Side-chain swaps in a minibinder against a Faecalitalea cylindroides protein

The starting design was a 90-residue helical minibinder, and its target was a core-binding (CB) domain-containing protein from Faecalitalea cylindroides.

Target sequence: MAIYSRMHNGKKQWQYRTYYKAIDGSRKQKNSKWFDTKKEAVLEESVFIQRKKDEPYCNLTFKEVCDLWMEQNYRRLKPTTCYTKKVYINMLSPFHDIKIENIKSVDVDTFFESKKSKS

Starting design: MKFIKRILRLRIRQLARFFPKEMRKYFRDFEKALETSKSPREAIRKILKILKKARKELKKIKDAKKELKELQATVLFMIILLILFGDDDD

A model of the two together, with the target as the first chain:
């Protein structure tokens, strides 16, 4: 991470240059536009880095996220706990095929309506 | 909670962009609550407190019914995930 400055038309400007990990695992560099304040450049870098760190998950469906979680955690869990979590994941089936980023209020409403009719 | 927090941060950041600027501090508060909490119960408690304040503020904004509904749905989704998965990652 690095913040650079320049003079442009008598006005000091700032740019961030940062490395990030792309979805394919490769290391890439981002050079931002020039901002009018250092504070803005630092903030925009933070926004960019967080988004890049979170990006691998934005294309995953809810079911894919659940499967990754189970794979990462099953060693720490008793067999009965693993079964219970599987039951919970199955109860959340209305979300299974929806990408995490795209879950909307209508999807949550649909989930609760499906539970009211069963009880 | 590290795995679940990442997913919830993504959801929070996407929604914050579509809310009035007066509401952006509440989305930052949600992120802070996730980052500072060490248990699902603590995170849920903080999130519900922030929701209460955010709902009051959002109701003062004209034509914000869709935003209110999306805010409440997002919080509910966060709570569901924290209950089901919050104890077991890091």
């Amino acid at each position: 991470m690095a913040i650079y400055s320049r003079m442009h038309n008598g006005k000091k400007q700032w740019q961030y240059r940062t490395y990030y990990k792309a979805i394919d695992g490769s290391r890439k560099q981002k050079n931002s536009k020039w901002f009018d304040t250092k504070k803005e450049a630092v903030l925009e870098e933070s926004v960019f880095i967080q988004r890049k760190k979170d990006e691998p998950y934005c294309n995953l469906t809810f079911k894919e996220v659940c499967d990754l979680w189970m794979e990462q955690n099953y060693r720490r869990l008793k067999p009965t706990t693993c079964y219970t979590k599987k039951v919970y994941i199955n109860m959340l089936s209305p979300f299974h095929d929806i990408k995490i980023e795209n879950i909307k209020s209508v999807d949550v409403d649909t989930f609760f309506e499906s539970k009211k009719s069963k009880s | 909670m590290k795995f679940i927090k990442r997913i919830l941060r993504l959801r929070i950041r996407q929604l914050a962009r579509f809310f009035p600027k007066e509401m952006r501090k509440y989305f930052r508060d949600f992120e802070k609550a996730l980052e500072t909490s060490k248990s699902p119960r603590e995170a849920i408690r903080k999130i519900l407190k922030i929701l209460k304040k955010a709902r009051k503020e959002l109701k003062k904004i004209k034509d914000a019914k869709k935003e209110l509904k999306e805010l409440q749905a997002t919080v509910l989704f966060m709570i569901i995930l924290l209950i089901l998965f919050g104890d077991d990652d890091d």

Every structure and effect described here was computed, and none was measured.

The binder met a largely helical surface with its first and fourth helices. On helix 1, Phe3 and Ile7 lay against target Val65, Arg6 and Arg9 formed salt bridges with target Asp54, and Arg11 hydrogen-bonded to the target's backbone. Helix 4 began its contact with charged residues near target Ser105, then laid hydrophobic side chains against target Phe62, Tyr88, Ile89 and Phe112. An acidic tail followed. Each candidate was compared with the reference, meaning the best design so far.

1. F3K put lysine on helix 1 where Phe3 had rested against target Val65 and Trp69. Relative to the reference, it was predicted to bind worse and was dropped. No reliable pose emerged, but a charged amine was probably a poor substitute for a ring on this hydrophobic patch.

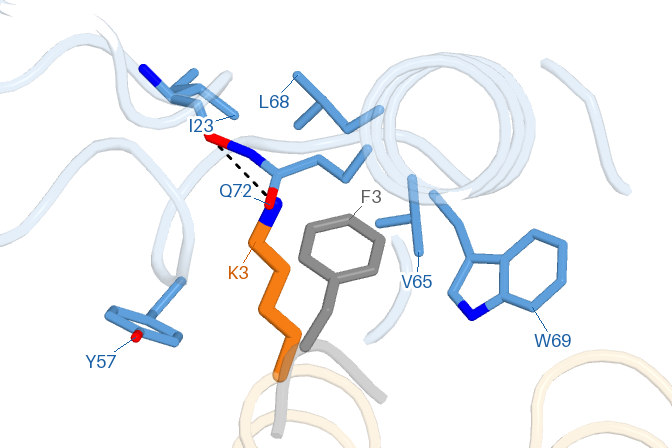
F3K near target Val65 and Trp69, with the old side chain gray, the new one orange and target residues blue. Dashes in these pictures mark polar contacts in a single prediction; a bond that most other predictions lack is treated as absent in the text.

2. D88Y replaced the tail's Asp88, which touched target Trp69 and made a backbone hydrogen bond to target Arg76. The variant showed essentially unchanged predicted binding, so the reference stood. The tyrosine found no lasting partner, suggesting that the aspartate's contacts were dispensable in the starting design.

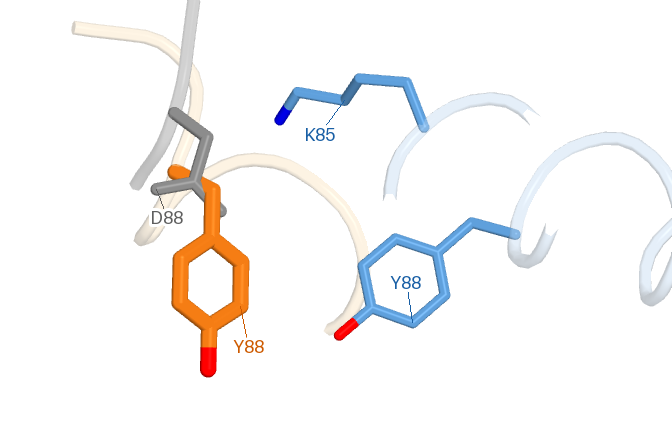
D88Y near target Lys85 and Tyr88, with the old binder laid onto the new pose.

3. R6E reversed the charge of Arg6 on helix 1, which paired with target Asp54 and both leaned on and hydrogen-bonded to target Tyr57. The modelled bond with the target was weaker than in the reference, and the swap was discarded. The pose was uncertain, though repulsion between the glutamate and target Asp54 offered a plausible cause.

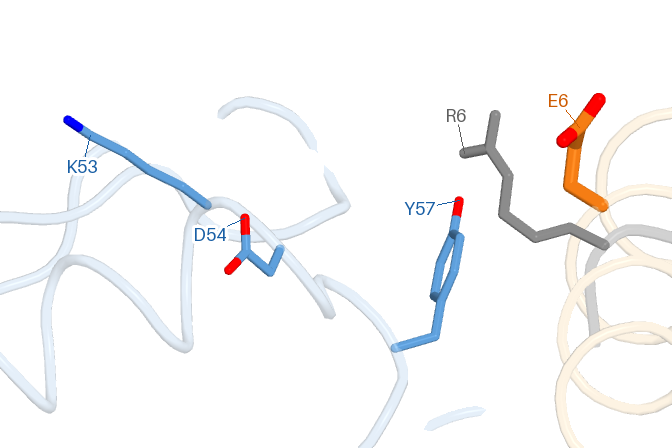
R6E beside target Lys53, Asp54 and Tyr57.

4. L10A/F77L shrank Leu10 on helix 1, which contacted target Asp54, Tyr57 and Cys58, and Phe77 on helix 4, which contacted target Phe62 and Ile103. Introduced into the reference, the pair produced a large predicted gain in binding and was carried forward. Ala10 kept target Cys58 and Leu77 kept target Ile103. Binder Phe3, Ile7 and Arg11 gained packing against target Leu68, Tyr57 and Glu101, respectively, while binder Lys69 lost its salt bridge to target Asp109. Less bulk may have let helix 1 settle closer, but neither swap could be credited alone.

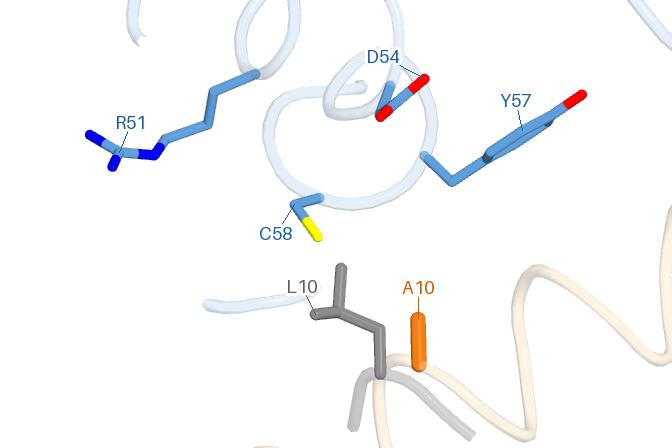
L10A among target Asp54, Tyr57 and Cys58.

5. E70Q/D87G removed two acids. Glu70 on helix 4 lay against target Lys104 and Ser105, hydrogen-bonding to the serine's backbone and side chain, and Asp87 in the tail paired with target Lys85. This candidate was expected to bind worse than the reference and was set aside. Gln70 bonded to the backbone of target Ile103 instead, and Gly87 held no steady contact. Losing either the serine bonds or the salt bridge could have accounted for the decline.

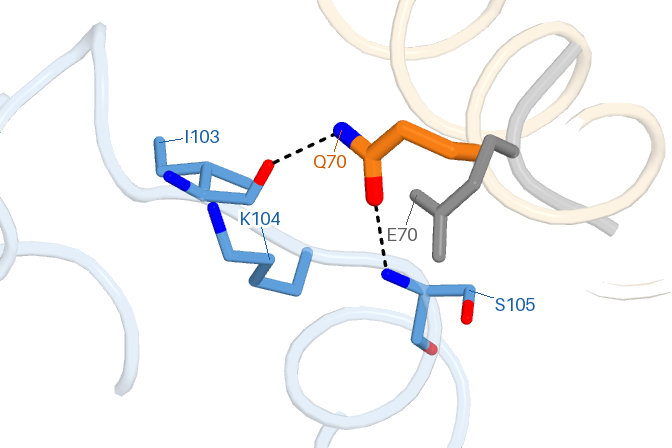
E70Q beside target Ile103, Lys104 and Ser105.

6. Q14Y/K69N changed Gln14 on helix 1, which rested on target Glu101, and Lys69 on helix 4, which only grazed target Ser105. The variant showed reduced computed binding and was not kept. Both new residues retained those contacts, although binder Arg11 stopped packing against target Glu101. Such small shifts did not clearly explain the result.

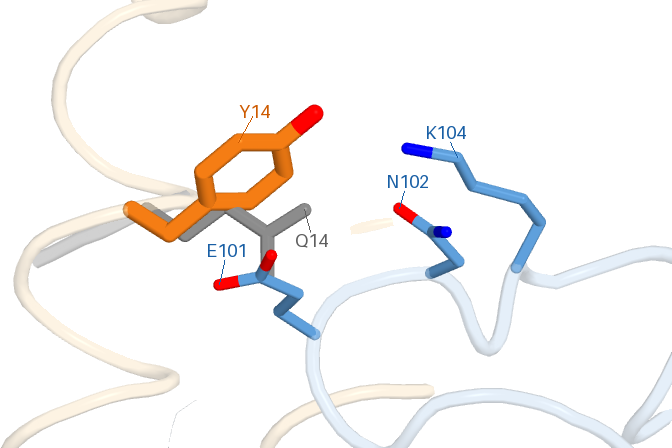
Q14Y near target Glu101, Asn102 and Lys104, with the old binder laid onto the new pose.

7. R11D/D88E altered Arg11 on helix 1, which lay against target Ile100 and Glu101 and hydrogen-bonded to the target backbone at Glu101 and Ile103. It also lengthened the tail's Asp88, beside target Trp69. The predicted association was far weaker than in the reference, which stayed in place. No dependable pose was found. Aspartate's short, negative side chain cannot donate hydrogen bonds to backbone carbonyls, making R11D the likelier cause, though it was not tested alone.

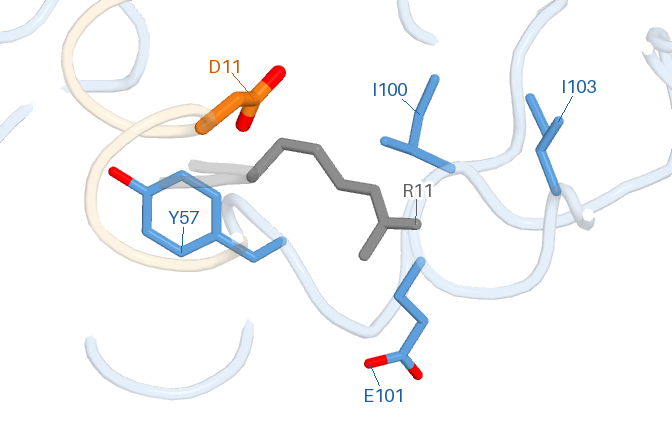
R11D near target Ile100, Glu101 and Ile103.

8. I7Y enlarged Ile7 on helix 1, which nestled among target Tyr57, Val65 and Ile100. The swap produced a large loss in predicted binding and was rejected. The binder could not be placed with confidence, perhaps because the long ring and its hydroxyl did not fit this hydrophobic pocket.

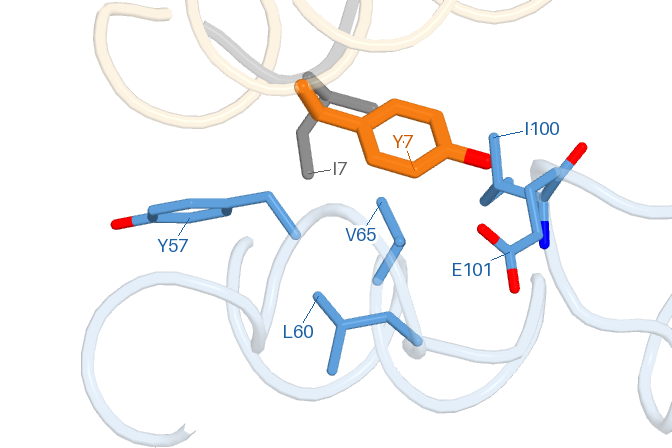
I7Y among target Tyr57, Val65 and Ile100, with the variant laid onto the earlier design's pose.

9. L76R/L77F changed neighbours on helix 4, where Leu76 touched target Phe112 and Leu77 touched target Ile103. Relative to the reference, the pair was predicted to bind worse and was dropped. Arg76 still met target Phe112 and Phe77 regained target Phe62, but binder Arg11, Glu70 and Phe85 each lost some contact. The restored ring may have disturbed the wider fit, although the arginine's share was unknown.

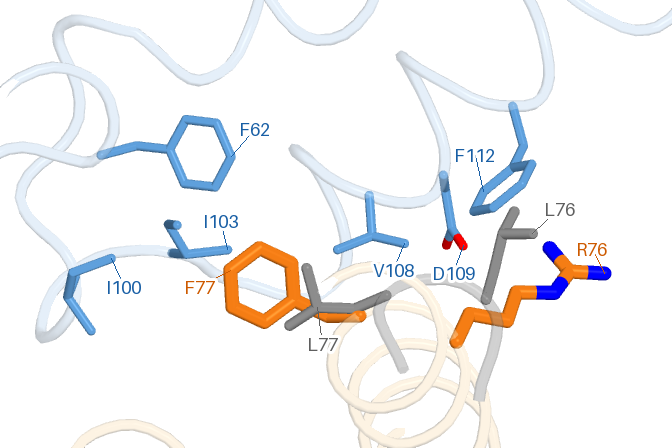
L76R/L77F near target Phe62, Ile103, Asp109 and Phe112.

10. Q14L/F85M replaced Gln14, beside target Glu101, and Phe85 on helix 4, which contacted target Cys66, Trp69 and Ile89 and made a backbone hydrogen bond to that tryptophan. The variant showed reduced modelled binding and went no further. Met85 traded target Ile89 for Val65, Leu14 only brushed target Glu101, and binder Arg11 lost its hold on that glutamate. A more flexible side chain at 85 or a nonpolar one at 14 might have been responsible.

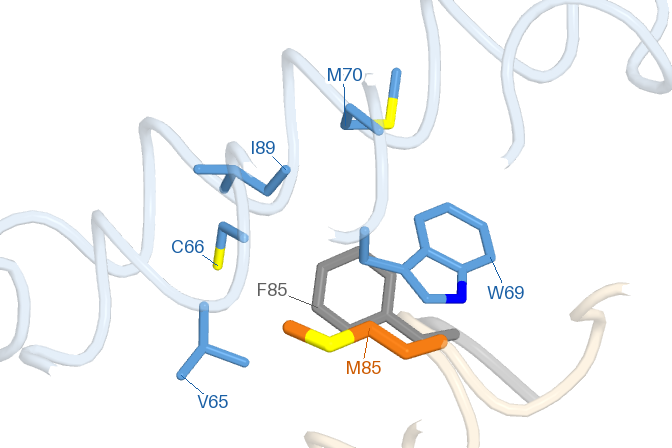
F85M among target Val65, Cys66, Trp69 and Ile89.

11. A73F put a ring on helix 4 where the methyl group of Ala73 sat against target Ser105 and Val108. The computed bond with the target was far weaker than in the reference, so alanine stayed. No trustworthy pose resulted. The helices probably approached too closely here to admit a bulky residue.

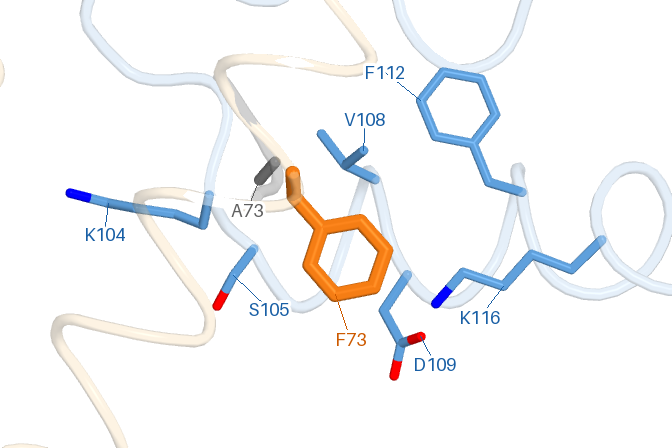
A73F near target Ser105, Val108 and Asp109.

12. D88S removed the charge from the tail's Asp88, which leaned on target Trp69. Introduced into the reference, it produced a predicted loss in binding and was discarded. Ser88 left the tryptophan and made a backbone hydrogen bond to target Arg76. The contacts gave no clear explanation, since tyrosine had also left that tryptophan without penalty in the starting design.

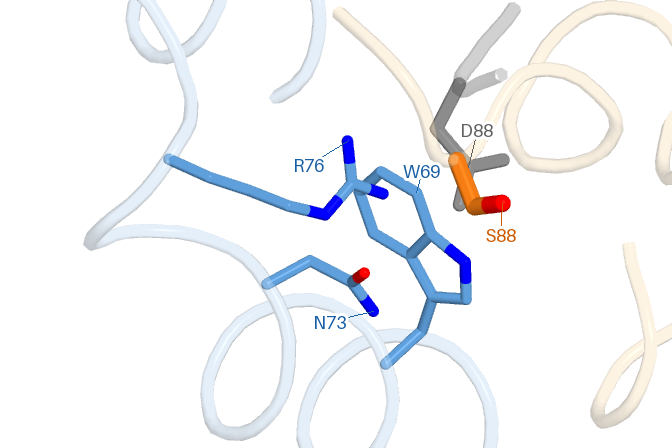
D88S near target Trp69, Asn73 and Arg76.

13. R6K/L84Y changed Arg6, which by now only rested against target Tyr57, and Leu84 on helix 4, which contacted target Lys85 and Tyr88 and made a backbone hydrogen bond to that lysine. The candidate was expected to bind far worse than the reference and was rejected. Its pose was unresolved. Because lysine preserved the charge at position 6, crowding by the new tyrosine seemed plausible, but the swaps were not separated.

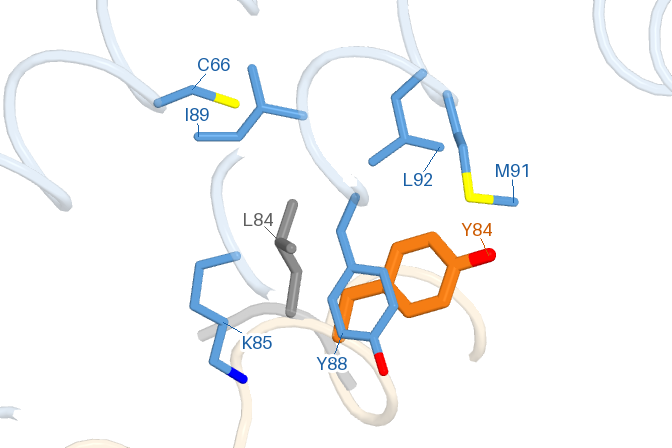
L84Y among target Lys85, Tyr88, Ile89 and Leu92.

14. I7V trimmed one carbon from Ile7, in the pocket lined by target Tyr57, Val65 and Ile100. The variant showed improved predicted binding and became the reference. Val7 touched the same residues, so contacts alone did not explain the gain. Taken with the tyrosine result, it suggested a tight pocket suited to a compact hydrophobic side chain.

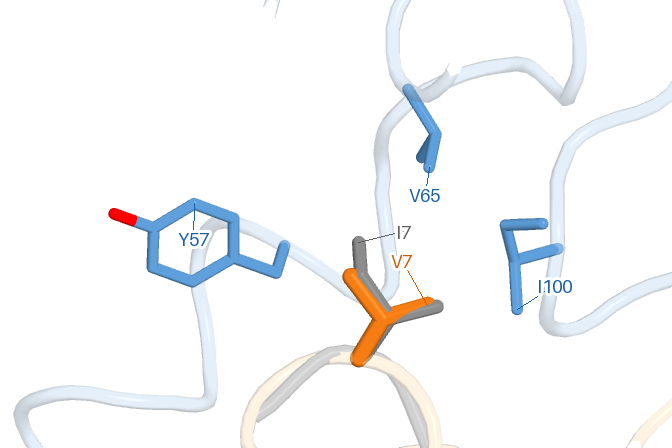
I7V among target Tyr57, Val65 and Ile100, with the old binder laid onto the new pose.

15. F3L/D87S replaced Phe3, now against target Tyr57, Val65, Leu68 and Trp69, and the tail's Asp87, which scarcely reached that tryptophan. The modelled bond was about as strong as in the reference, which was retained. Leu3 kept target Leu68 and Trp69, while Ser87 had no stable partner. New contacts, including binder Ile4 with target Trp69 and binder Asp88 with target Lys85, may have offset the smaller side chain.

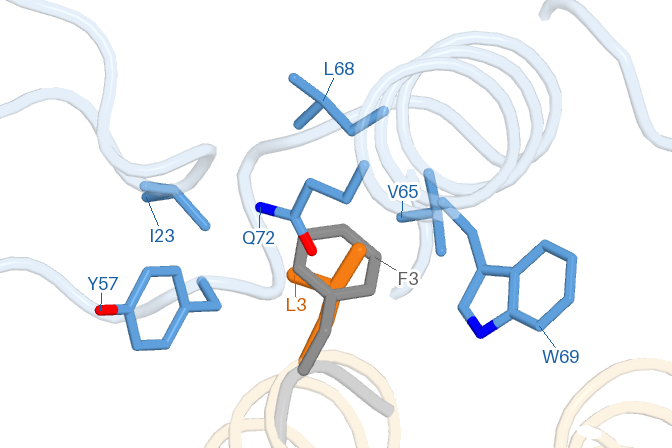
F3L near target Tyr57, Val65, Leu68 and Trp69.

16. Q14S/L76R shortened Gln14, which lay on target Glu101, and put a positive charge in place of Leu76, which lay on target Phe112. The pair produced a predicted gain in binding and was carried forward. Arg76 stretched along target Val108 and Phe112 and formed a salt bridge with target Asp109, and binder Ile80 also reached Phe112. Ser14 only skimmed target Glu101, which binder Arg11 released. The salt bridge, absent when L76R accompanied L77F, was a plausible contributor, though the serine might also have helped.

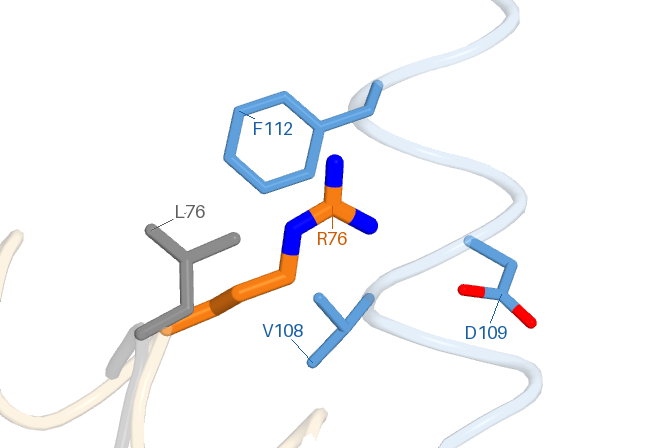
L76R beside target Val108, Asp109 and Phe112.

17. F3L/E70D changed Phe3, on its patch around target Val65 and Trp69, and shortened Glu70, which touched target Lys104 and hydrogen-bonded to target Ser105. Relative to the reference, the pair was predicted to bind far worse and was dropped. Leu3 kept most of its patch, but Asp70 lost the hydrogen bonds and hardly met the serine. Since F3L had been tolerated alongside D87S, the acid's shorter reach was the likelier cause.

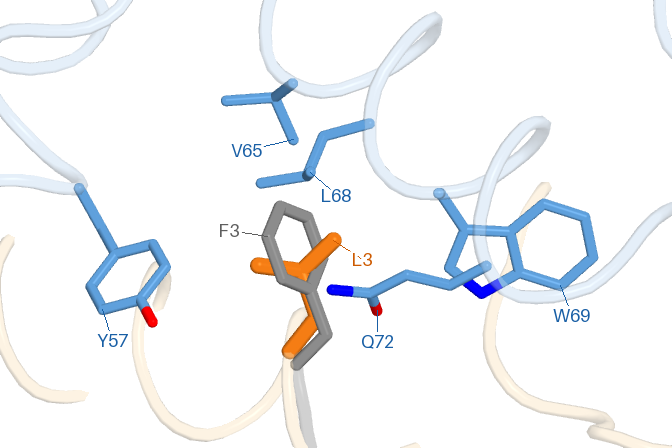
F3L beside target Tyr57, Leu68 and Trp69.

The best design overall was candidate 16, which carried I7V/L10A/Q14S/L76R/F77L and was predicted to bind far better than the start, with a confidently modelled interface.

Final design: MKFIKRVLRARIRSLARFFPKEMRKYFRDFEKALETSKSPREAIRKILKILKKARKELKKIKDAKKELKELQATVRLMIILLILFGDDDD

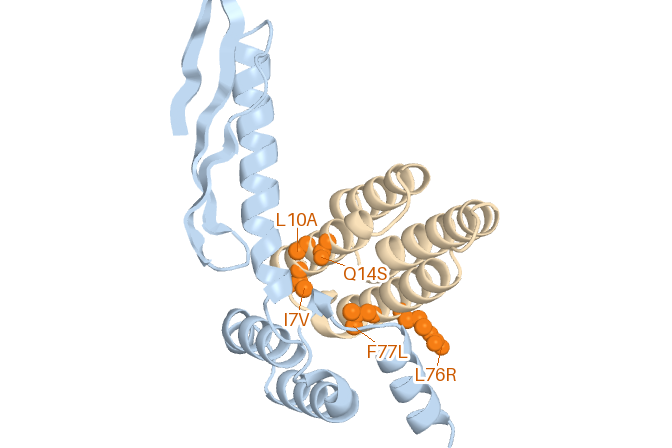
The final complex, with the target pale blue, the binder pale orange and side chains that differ from the start as orange spheres.

On helix 1, the predictions favored a hydrophobic residue at binder position 3 against target Trp69 and a compact valine at 7 beside target Val65 and Ile100. They also favored keeping arginine at 6, near target Asp54 and Tyr57, and probably at 11, where it bonded to the target's backbone. Alanine at 10 was favored together with leucine at 77, and serine at 14 together with arginine at 76, which could reach target Asp109.

On helix 4, the favored design kept a glutamate at 70 long enough to hydrogen-bond to target Ser105, a small alanine at 73, and leucine and phenylalanine at 84 and 85 against target Tyr88 and Trp69. Aspartate was preferred to serine at 88 in the tail. The predictions argued against lysine at 3, acids at 6 and probably 11, and, most clearly among single swaps, aromatic bulk at 7 or 73.